# Supplementary Note: Stepwise Changes to a Nanobody Against a Bacterial 2Fe-2S Iron-Sulfur Cluster Binding Domain-Containing Protein

The target was a 2Fe-2S iron-sulfur cluster binding domain-containing protein from Bacteria. Residues of both chains are numbered sequentially along the sequences shown.

Target sequence: MGTITFVSYDGESQDAEIDEGQSLMQIATSNGVAGIDGDCGGECACGTCHVILDKQWLSRTGEQSSEEEQMLDMTPEREQTSRLACQIKVTEDMDGMTVKLPEFQM

Starting nanobody, the first reference: EVQLVESGGGLVQTGGSLRLSCTASGSLSIFFSMGWYRQVPGTQYELVAGIESSGRTYYEDSVKGRFTISRDNAKNTLYLQMNSLKPEDTGMYYCAGRLIGSLTLSWGQGTQVTVSS

Folding the sequences together gives this model.
């Protein structure tokens, strides 16, 4: 089983096992990753979450839709390798990927 | 479709205060996050302050220490307390929220804030 490592804004790392067919957001919330929808305040719903990838992984995570691009443009911490985690379907080829989280999710 | 309605804008002198309100037509729990965007003529929209459903907040550097975002879930209302206002705070202020599961923001119609010297 492959793993993806989430790195919080504070620098703490947390591994999540790859479950093919799930989105990057789904594996993060299933593993209680801080900074992605883990603090929904007693609500079950998980929104789209901004993540920042290493450059080497950007081309392997699929295409951005115009809707994703528009939402990312409205976030204060957008970087060149920013994606929305709900838009990335995880595969075993992503084993070893590190995903950084911003301070704030809009 | 949820509606967001802003109020509380107006004309104020430098150093003054305003409190903006944004009332939603339904529960705020449908939003993953909410915030106040500002547009100054000739510029892009900037997130001035934001609040996640968890209560985590964000402030643009230029407003830190002067502005406070808050919400009252019982009243379905988001607030922006703006203190020590400066002429550069002048602009149209929009309440916006990101619905859970959506890639787009829901926007209010905006309220004008004008700070005179």
């Amino acid at each position: 089983m492959g793993t993806i490592t989430f790195v919080s804004y504070d620098g703490e790392s947390q591994d999540a096992e790859i479950d093919e067919g799930q989105s990057l957001m789904q594996i993060a919330t299933s593993n209680g990753v801080a900074g992605i929808d883990g603090d929904c305040g007693g609500e079950c719903a998980c929104g789209t979450c901004h993540v920042i990838l290493d450059k080497q992984w950007l081309s392997r995570t699929g295409e951005q839709s115009s809707e994703e691009e528009q939402m990312l443009d409205m976030t204060p911490e957008r970087e060149q390798t920013s994606r929305l985690a709900c838009q990335i379907k995880v595969t075993e080829d992503m084993d070893g990927m590190t995903v950084k989280l911003p301070e704030f999710q809009m | 479709e949820v509606q967001l309605v802003e109020s509380g804008g107006g004309l104020v002198q430098t150093g003054g205060s305003l409190r903006l309100s944004c009332t939603a037509s339904g529960s705020l729990s449908i939003f993953f996050s909410m915030g106040w965007y500002r547009q100054v003529p000739g510029t892009q929209y900037e997130l001035v302050a934001g609040i996640e459903s968890s209560g985590r907040t964000y402030y643009e550097d230029s407003v830190k220490g002067r502005f406070t975002i808050s919400r009252d879930n019982a009243k379905n209302t988001l607030y922006l307390q703006m203190n020590s206002l400066k002429p550069e705070d002048t602009g149209m202020y929009y309440c916006a929220g990101r619905l859970i599961g959506s890639l787009t923001l829901s926007w209010g119609q905006g309220t004008q804030v004008t700070v005179s010297s």

All structures and binding outcomes below were computed by a model; none was measured in the laboratory.

## Step 1: G50F, A96K and R98I

Three changes were made together: G50F in CDR2, and A96K and R98I in CDR3. Binder G50 had only grazed target F104, and A96 had only grazed target M106. R98 had rested against target T48, M71 and M106, with its side chain hydrogen-bonded to the backbone of M106. The binder bearing all three changes was predicted to underperform the reference by a wide margin. The model gave no reliable pose, so no new contacts can be described. Isoleucine cannot form the hydrogen bond that R98 made, which may have contributed, but the three effects cannot be separated. The reference was kept.

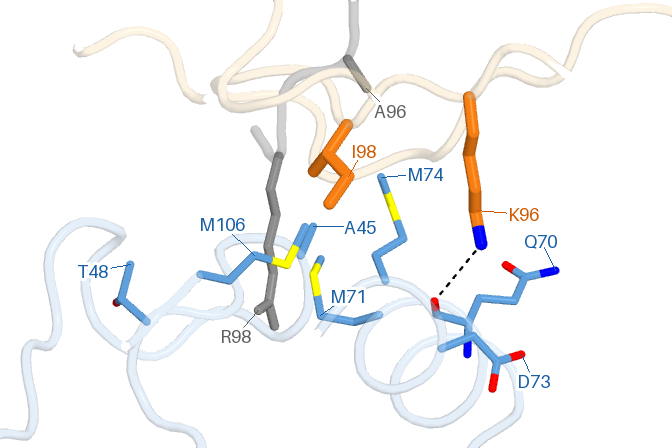
Close-up of R98I and A96K, with the old side chains gray, the new ones orange and target residues, including T48, M71 and M106, blue. These views use one predicted model apiece and draw its polar contacts as dashes; the text counts only contacts that most of the models share.

## Step 2: F32V, G35Y and Y58W

F32V and G35Y fell in CDR1, Y58W in CDR2. Binder F32 had packed on target Q105, G35 had lightly touched M106, and Y58 had packed on P76 and F104. With these changes the nanobody was likely a far poorer binder than the reference, by the model's estimate. Its placement on the target was too uncertain to read contacts from. Two of the new side chains were much larger than the old ones, so crowding is a possible reason. The reference stood.

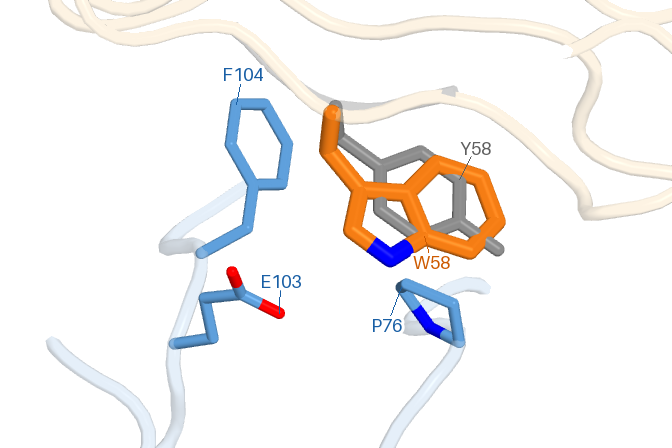
Close-up of Y58W, laid onto the earlier design's pose, with target P76, E103 and F104.

## Step 3: S29N, E52P and Y58L

S29N lay in CDR1, E52P and Y58L in CDR2. Binder S29 had no steady contact with the target. E52 had packed on target F104 and Q105, its side chain hydrogen-bonded to the backbone of Q105, and Y58 had covered P76 and F104. Grafting the three onto the reference was predicted to loosen its grip on the target severely. No trustworthy pose emerged. Proline lacks the carboxylate of E52 and leucine lacks the aromatic ring of Y58; either loss may have mattered. The reference was unchanged.

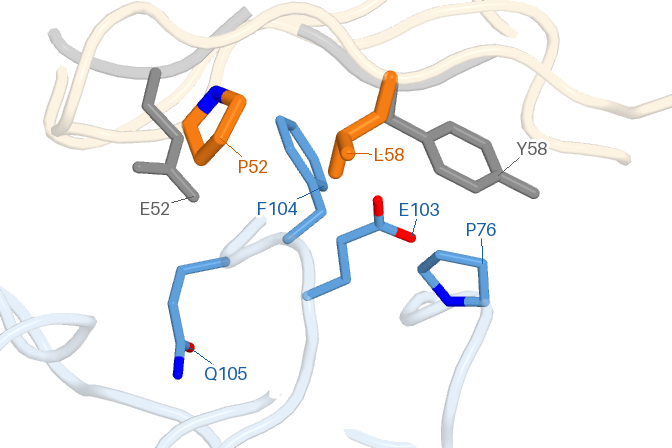
Close-up of Y58L and E52P, laid onto the earlier design's pose, with target P76, F104 and Q105.

## Step 4: M34I, S53H and L103M

The changes were M34I in CDR1, S53H in CDR2 and L103M in CDR3. Binder M34 had brushed target M106, S53 had brushed D39, and L103 had packed on E67. Owing to this trio, the complex was predicted to strengthen, a plain gain. I34 still only brushed M106, and H53 had no steady contact. M103, however, now packed on T48, E67, L84 and Q87. Methionine's long, flexible side chain may suit this mixed patch, although the gain belongs to the trio as tested. All three changes were carried forward into the new reference.

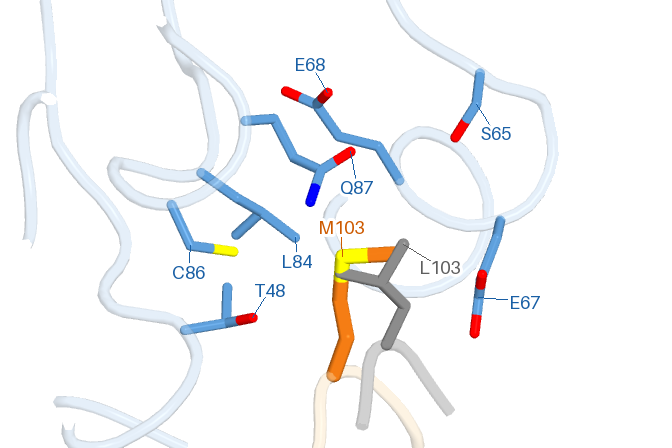
Close-up of L103M, with target residues including T48, E67, L84 and Q87.

## Step 5: G35L, I100L and M103F

G35L was in CDR1, I100L and M103F in CDR3. Binder G35 had just reached target M106, I100 had packed on C40, and M103 had lain across T48, E67, L84 and Q87. Once the three were introduced, the binder was predicted to become a much weaker one. The pose was not dependable, leaving the new contacts unknown. Phenylalanine is more rigid than methionine and may have fitted the patch around E67 less well, but the other two changes could equally be responsible. The reference was retained.

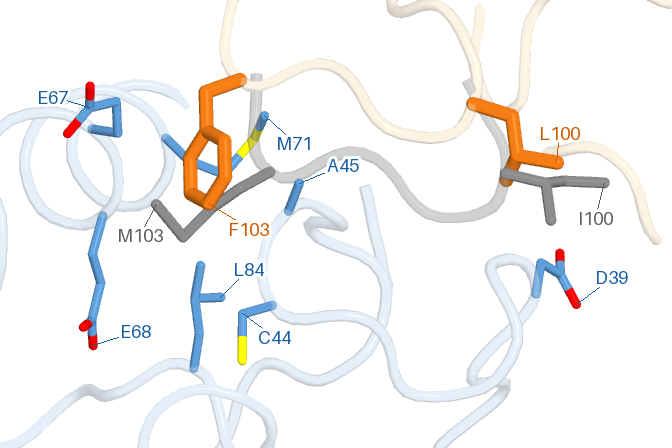
Close-up of M103F and I100L, with target residues including A45, E67, M71 and L84.

## Step 6: E52T, H53Y and R98L

E52T and H53Y were CDR2 changes, and R98L was in CDR3. Binder E52 had packed on target F104 and Q105 and hydrogen-bonded through its side chain to the backbone of Q105. H53 had no steady contact. R98 had packed on M71 and M106, its side chain hydrogen-bonded to the backbone of T48 and M106. Were the binder to take on these changes, the predicted result would be a large loss of binding. The model could not place it with confidence. Leucine cannot make the hydrogen bonds of R98, a plausible part of the cause. The reference remained.

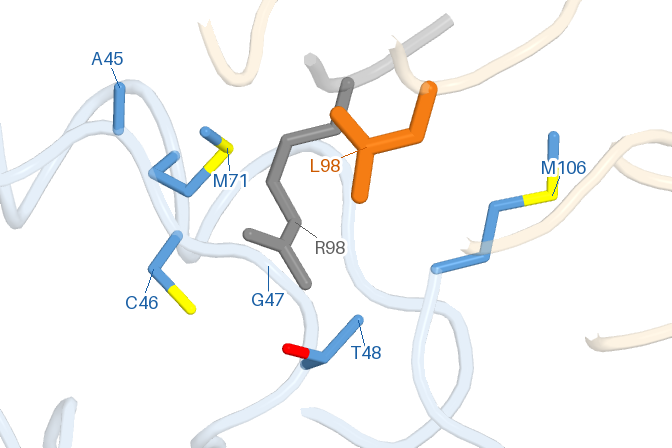
Close-up of R98L, with target residues including G47, T48, M71 and M106.

## Step 7: R98K

This step changed one CDR3 residue. Binder R98 had packed on target M71 and M106, and its side chain had hydrogen-bonded to the backbone of T48 and M106. The binder bearing R98K was predicted to fall far short of the reference. No confident pose was available to show what K98 touched. Because lysine keeps the positive charge, charge alone was evidently not enough in this context; its different shape and smaller hydrogen-bonding group may have been the problem. R98 was kept.

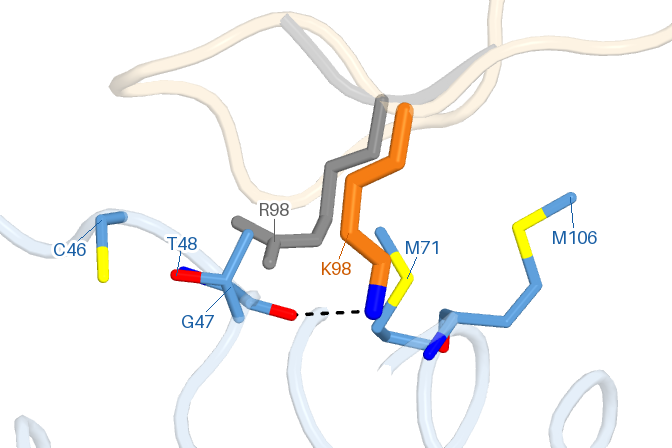
Close-up of R98K, with target residues including G47, T48, M71 and M106.

## Step 8: S33A, H53R and S102A

S33A was in CDR1, H53R in CDR2 and S102A in CDR3. Binder S33 had packed on target M106, H53 had lacked a steady contact, and S102 had skimmed G47 and T48. The altered nanobody was, by prediction, likely a much poorer binder than the reference. Its contacts could not be resolved. Both alanines removed a hydroxyl group, which may have cost some polar interaction, but the earlier contacts do not clearly explain so large a drop. None of the changes was adopted.

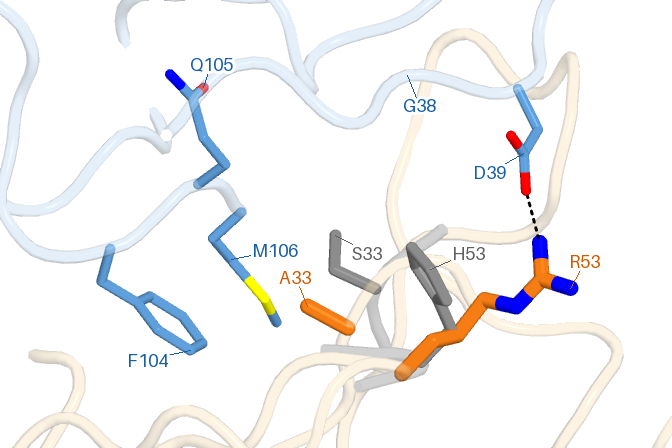
Close-up of S33A and H53R, with target residues including D39, Q105 and M106.

## Step 9: I51F, Y58S and L105P

I51F and Y58S were in CDR2, L105P in CDR3. Binder I51 had made slight contact with target F104, Y58 had packed on P76 and F104, and L105 had packed on M71 and M74. Grafting these onto the reference was predicted to loosen its grip on the target greatly. The model offered no pose worth interpreting. Serine is small and has no aromatic ring to cover P76 and F104, a likely weakness, though the step does not isolate it. The reference did not change.

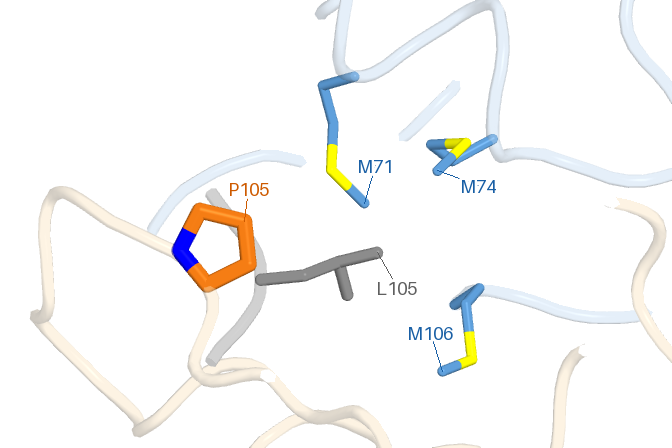
Close-up of L105P, laid onto the earlier design's pose, with target M71, M74 and M106.

## Step 10: S33R, A96F and M103L

S33R was in CDR1, A96F and M103L in CDR3. Binder S33 had packed on target M106, A96 had met M106 only lightly, and M103 had packed on T48, E67, L84 and Q87. Owing to the three changes, the complex was predicted to weaken severely. No secure pose was found. Arginine and phenylalanine are both far bulkier than the residues they replaced, so crowding near M106 may have contributed. The reference was left as it was.

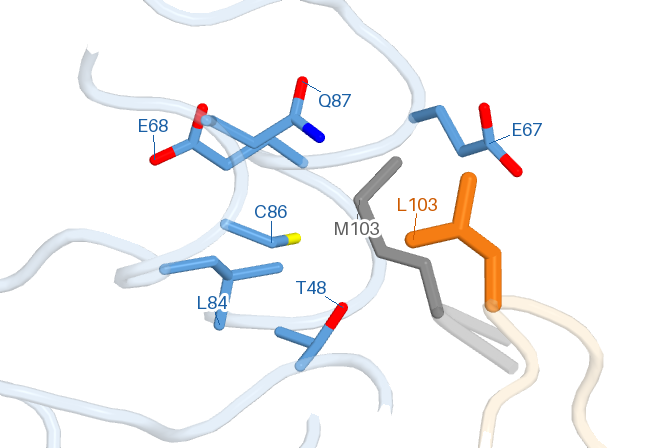
Close-up of M103L, laid onto the earlier design's pose, with target residues including T48, E67, L84 and Q87.

## Step 11: F32M, R98K and L105P

F32M was in CDR1, R98K and L105P in CDR3. Binder F32 had packed on target Q105, and L105 on M71 and M74. R98 had packed on M71 and M106, its side chain hydrogen-bonded to the backbone of T48 and M106. Once the three were introduced, the binder was predicted to become a plainly tighter one. M32 now packed on D37, C46 and T48, while P105 kept M71 and M74. K98 packed on G47, M71, M74 and M106, and its side chain hydrogen-bonded to the backbone of G47, M71 and M106. Elsewhere, binder R56 gained a side-chain hydrogen bond to the backbone of E103, while Y37 lost its packing on M106 and L47 its packing on F104. Since R98K alone had failed on this same reference, its benefit probably depended on one or both partners. All three were carried forward.

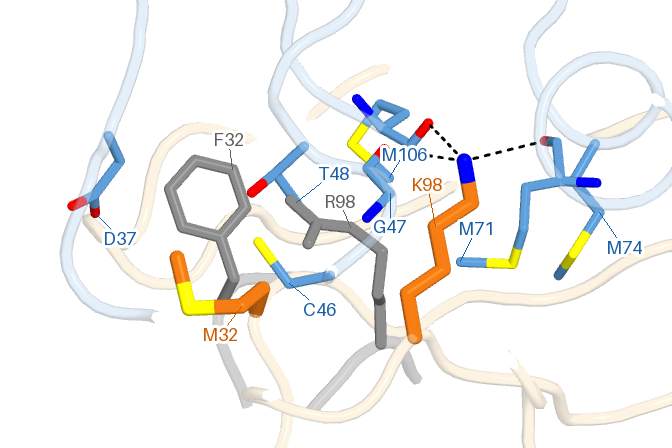
Close-up of R98K and F32M, with target residues including D37, C46, G47, M71 and M106.

## Step 12: I34M, K98R and M103L

I34M was in CDR1, K98R and M103L in CDR3. Binder I34 had barely met target M106, and M103 had packed on A45, E67, E68, M71 and L84. K98 had packed on G47, M71, M74 and M106, its side chain hydrogen-bonded to the backbone of G47, M71 and M106. Were the binder to take on these reversions, the predicted result would be a large loss of binding. The pose was too doubtful to report contacts. Arginine's bulkier head group may not have fitted where lysine did, but M103L or I34M may also have contributed. The reference was kept.

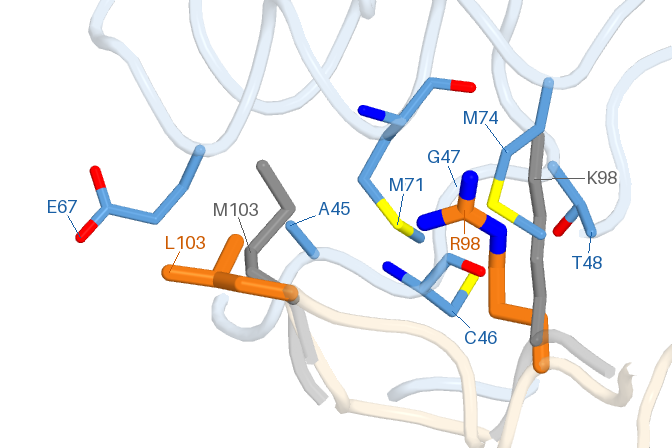
Close-up of K98R and M103L, laid onto the earlier design's pose, with target residues including G47, E67, M71 and M74.

## Step 13: M32V, M103L and P105L

M32V was in CDR1, M103L and P105L in CDR3. Binder M32 had packed on target D37, C46 and T48, M103 on A45, E67, E68, M71 and L84, and P105 on M71 and M74. The binder bearing all three was predicted to underperform the reference heavily. Again, no firm pose was returned. Valine and leucine are shorter than methionine, so reach may have been lost at both positions, though P105L clouds the reading. The reference stayed in place.

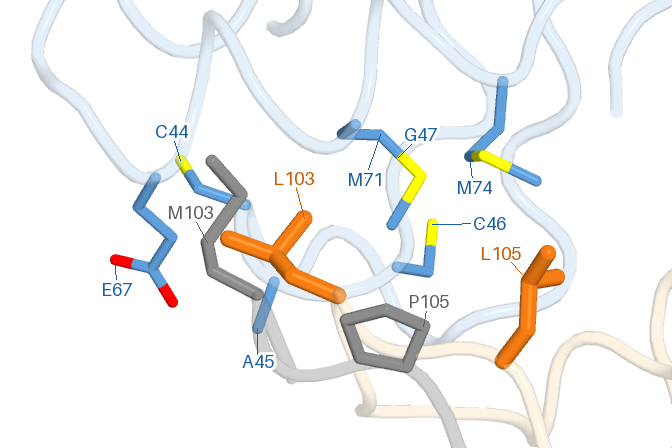
Close-up of M103L and P105L, with target residues including A45, E67, M71 and M74.

## Step 14: P105T

Only CDR3 residue 105 was changed. Binder P105 had packed on target M71 and M74. With P105T, the nanobody was likely a far poorer binder than the reference, according to the prediction. What T105 touched could not be determined. Threonine is more polar than proline and less suited to two greasy methionines, which is a reasonable inference here because nothing else was altered. P105 was retained.

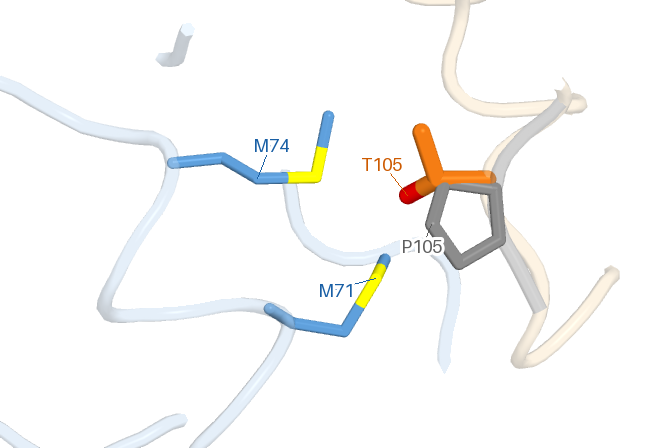
Close-up of P105T, laid onto the earlier design's pose, with target M71 and M74.

## Step 15: Y58F, L99R and I100A

Y58F was in CDR2, L99R and I100A in CDR3. Binder Y58 had packed on target P76, F104 and M106, L99 had grazed C46, and I100 had packed on C40. Grafting the three onto the reference was predicted to leave its grip on the target about the same. F58 held P76 and F104 but not M106, R99 still grazed C46, and A100 still packed on C40. Binder G101 gained a backbone-to-backbone hydrogen bond with A45. Phenylalanine keeps the aromatic ring, so the tyrosine hydroxyl may be dispensable, unless opposing effects cancelled out. The changes were not carried forward.

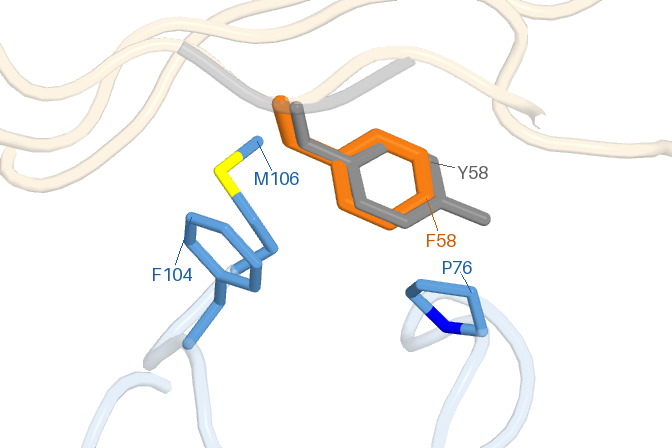
Close-up of Y58F, with target P76, F104 and M106.

## Step 16: I51F

This was a single change in CDR2. Binder I51 had touched target M106 only slightly. Owing to I51F, the complex was predicted to strengthen, again a plain gain. F51 itself still made only slight contact with M106. The new contacts arose elsewhere: binder H53 now packed on D37 and D39, and K98 also packed on T48. The larger aromatic side chain may have acted indirectly, by settling its neighbors, since its own contacts do not explain the result. I51F was carried forward.

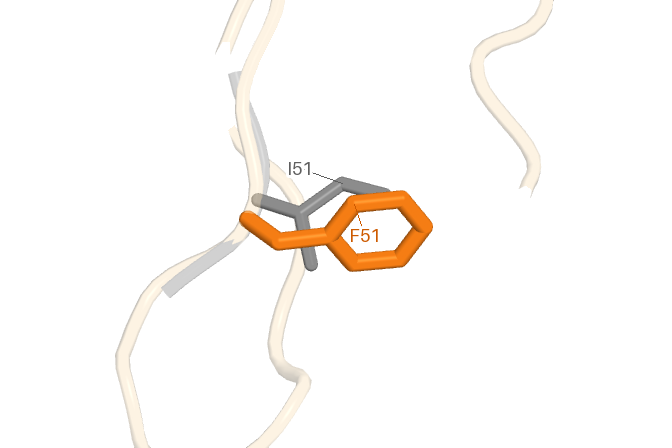
Close-up of I51F, where no target residue is close enough to be drawn.

## Step 17: E52A

One CDR2 residue was changed. Binder E52 had packed on target F104 and M106, with its side chain hydrogen-bonded to the backbone of Q105. Once E52A was introduced, the binder was predicted to become a weaker one, a plain loss. A52 only skimmed Q105 and M106, and binder M32 lost its packing on C40. Alanine has no group to replace the lost hydrogen bond and little surface for packing, which probably accounts for the decline. E52 was kept.

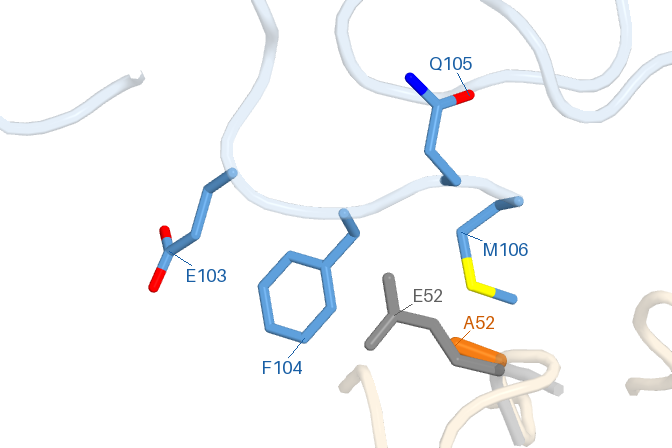
Close-up of E52A, with target E103, F104, Q105 and M106.

## Step 18: M32F, H53S and K98R

M32F was in CDR1, H53S in CDR2 and K98R in CDR3. Binder M32 had packed on target D37, C40, C46 and T48, and H53 on D37 and D39. K98 had packed on G47, T48, M71, M74 and M106, its side chain hydrogen-bonded to the backbone of G47, M71 and M106. Were the binder to take on these changes, the result was predicted to be a large loss of binding. F32 packed on D39, C46 and T48. S53 hydrogen-bonded to D37 and, backbone to backbone, to Q105. R98 packed on M71, M74 and M106 but hydrogen-bonded only to the backbone of M71, and binder M103 lost L84. The reduced hydrogen bonding at position 98 may have outweighed the polar gains of S53, though the changes were not tested apart. The reference was unchanged.

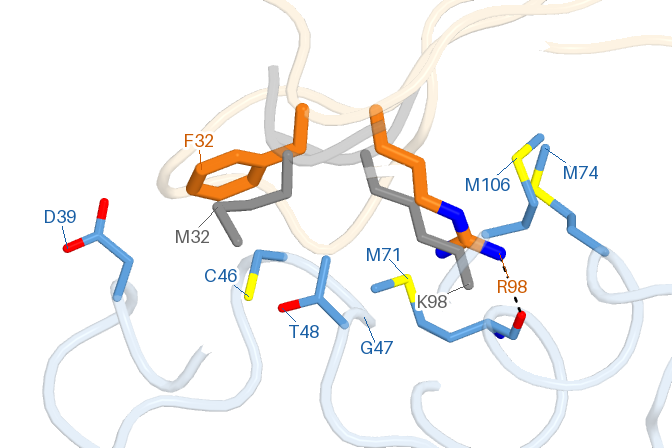
Close-up of K98R and M32F, with target residues including D39, G47, T48, M71 and M106.

## Final design

The overall best was the design from step 16, predicted to be far better than the starting nanobody. It carries F32M, M34I, I51F, S53H, R98K, L103M and L105P.

Final nanobody: EVQLVESGGGLVQTGGSLRLSCTASGSLSIFMSIGWYRQVPGTQYELVAGFEHSGRTYYEDSVKGRFTISRDNAKNTLYLQMNSLKPEDTGMYYCAGKLIGSMTPSWGQGTQVTVSS

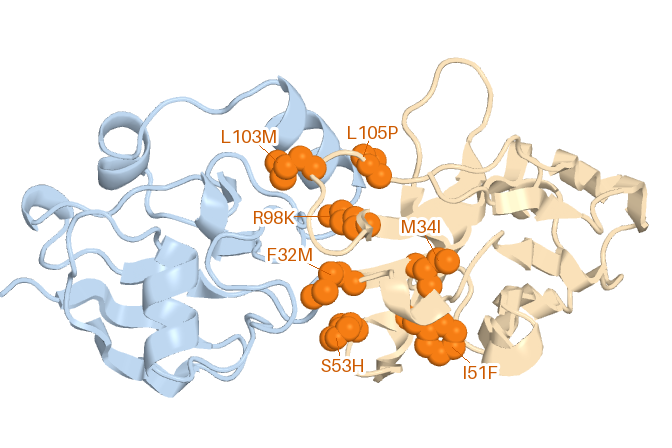
The whole final complex, with the target pale blue, the binder pale orange and the side chains that differ from the start shown as orange spheres.

## What this target wants from a binder

The predictions favor a binder that covers the target's greasy surface (M71, M74, P76, F104 and M106) while hydrogen-bonding to its backbone. Binder position 98 appears central. It needs a positively charged side chain that can hydrogen-bond; isoleucine and leucine appeared only in failing combinations. Lysine was favored alongside M32 and P105, but failed when introduced alone before them.

Position 52 favors glutamate, the clearest case, since alanine alone weakened the predicted binding. Position 58 favors a mid-sized aromatic: phenylalanine was tolerated, while tryptophan, leucine and serine each featured in failures. Position 105 favors proline in the final setting, where threonine alone was costly. Position 51 favors phenylalanine there too, although its one earlier trial, in a combination, failed.

Methionine is favored at positions 32 and 103, where flexible, greasy side chains meet mixed surfaces. Histidine at 53 lies near the acidic D37 and D39, but its own value was never isolated. Bulky residues at 33, 35 and 96 are best avoided, a tentative lesson because each was tested only alongside other changes.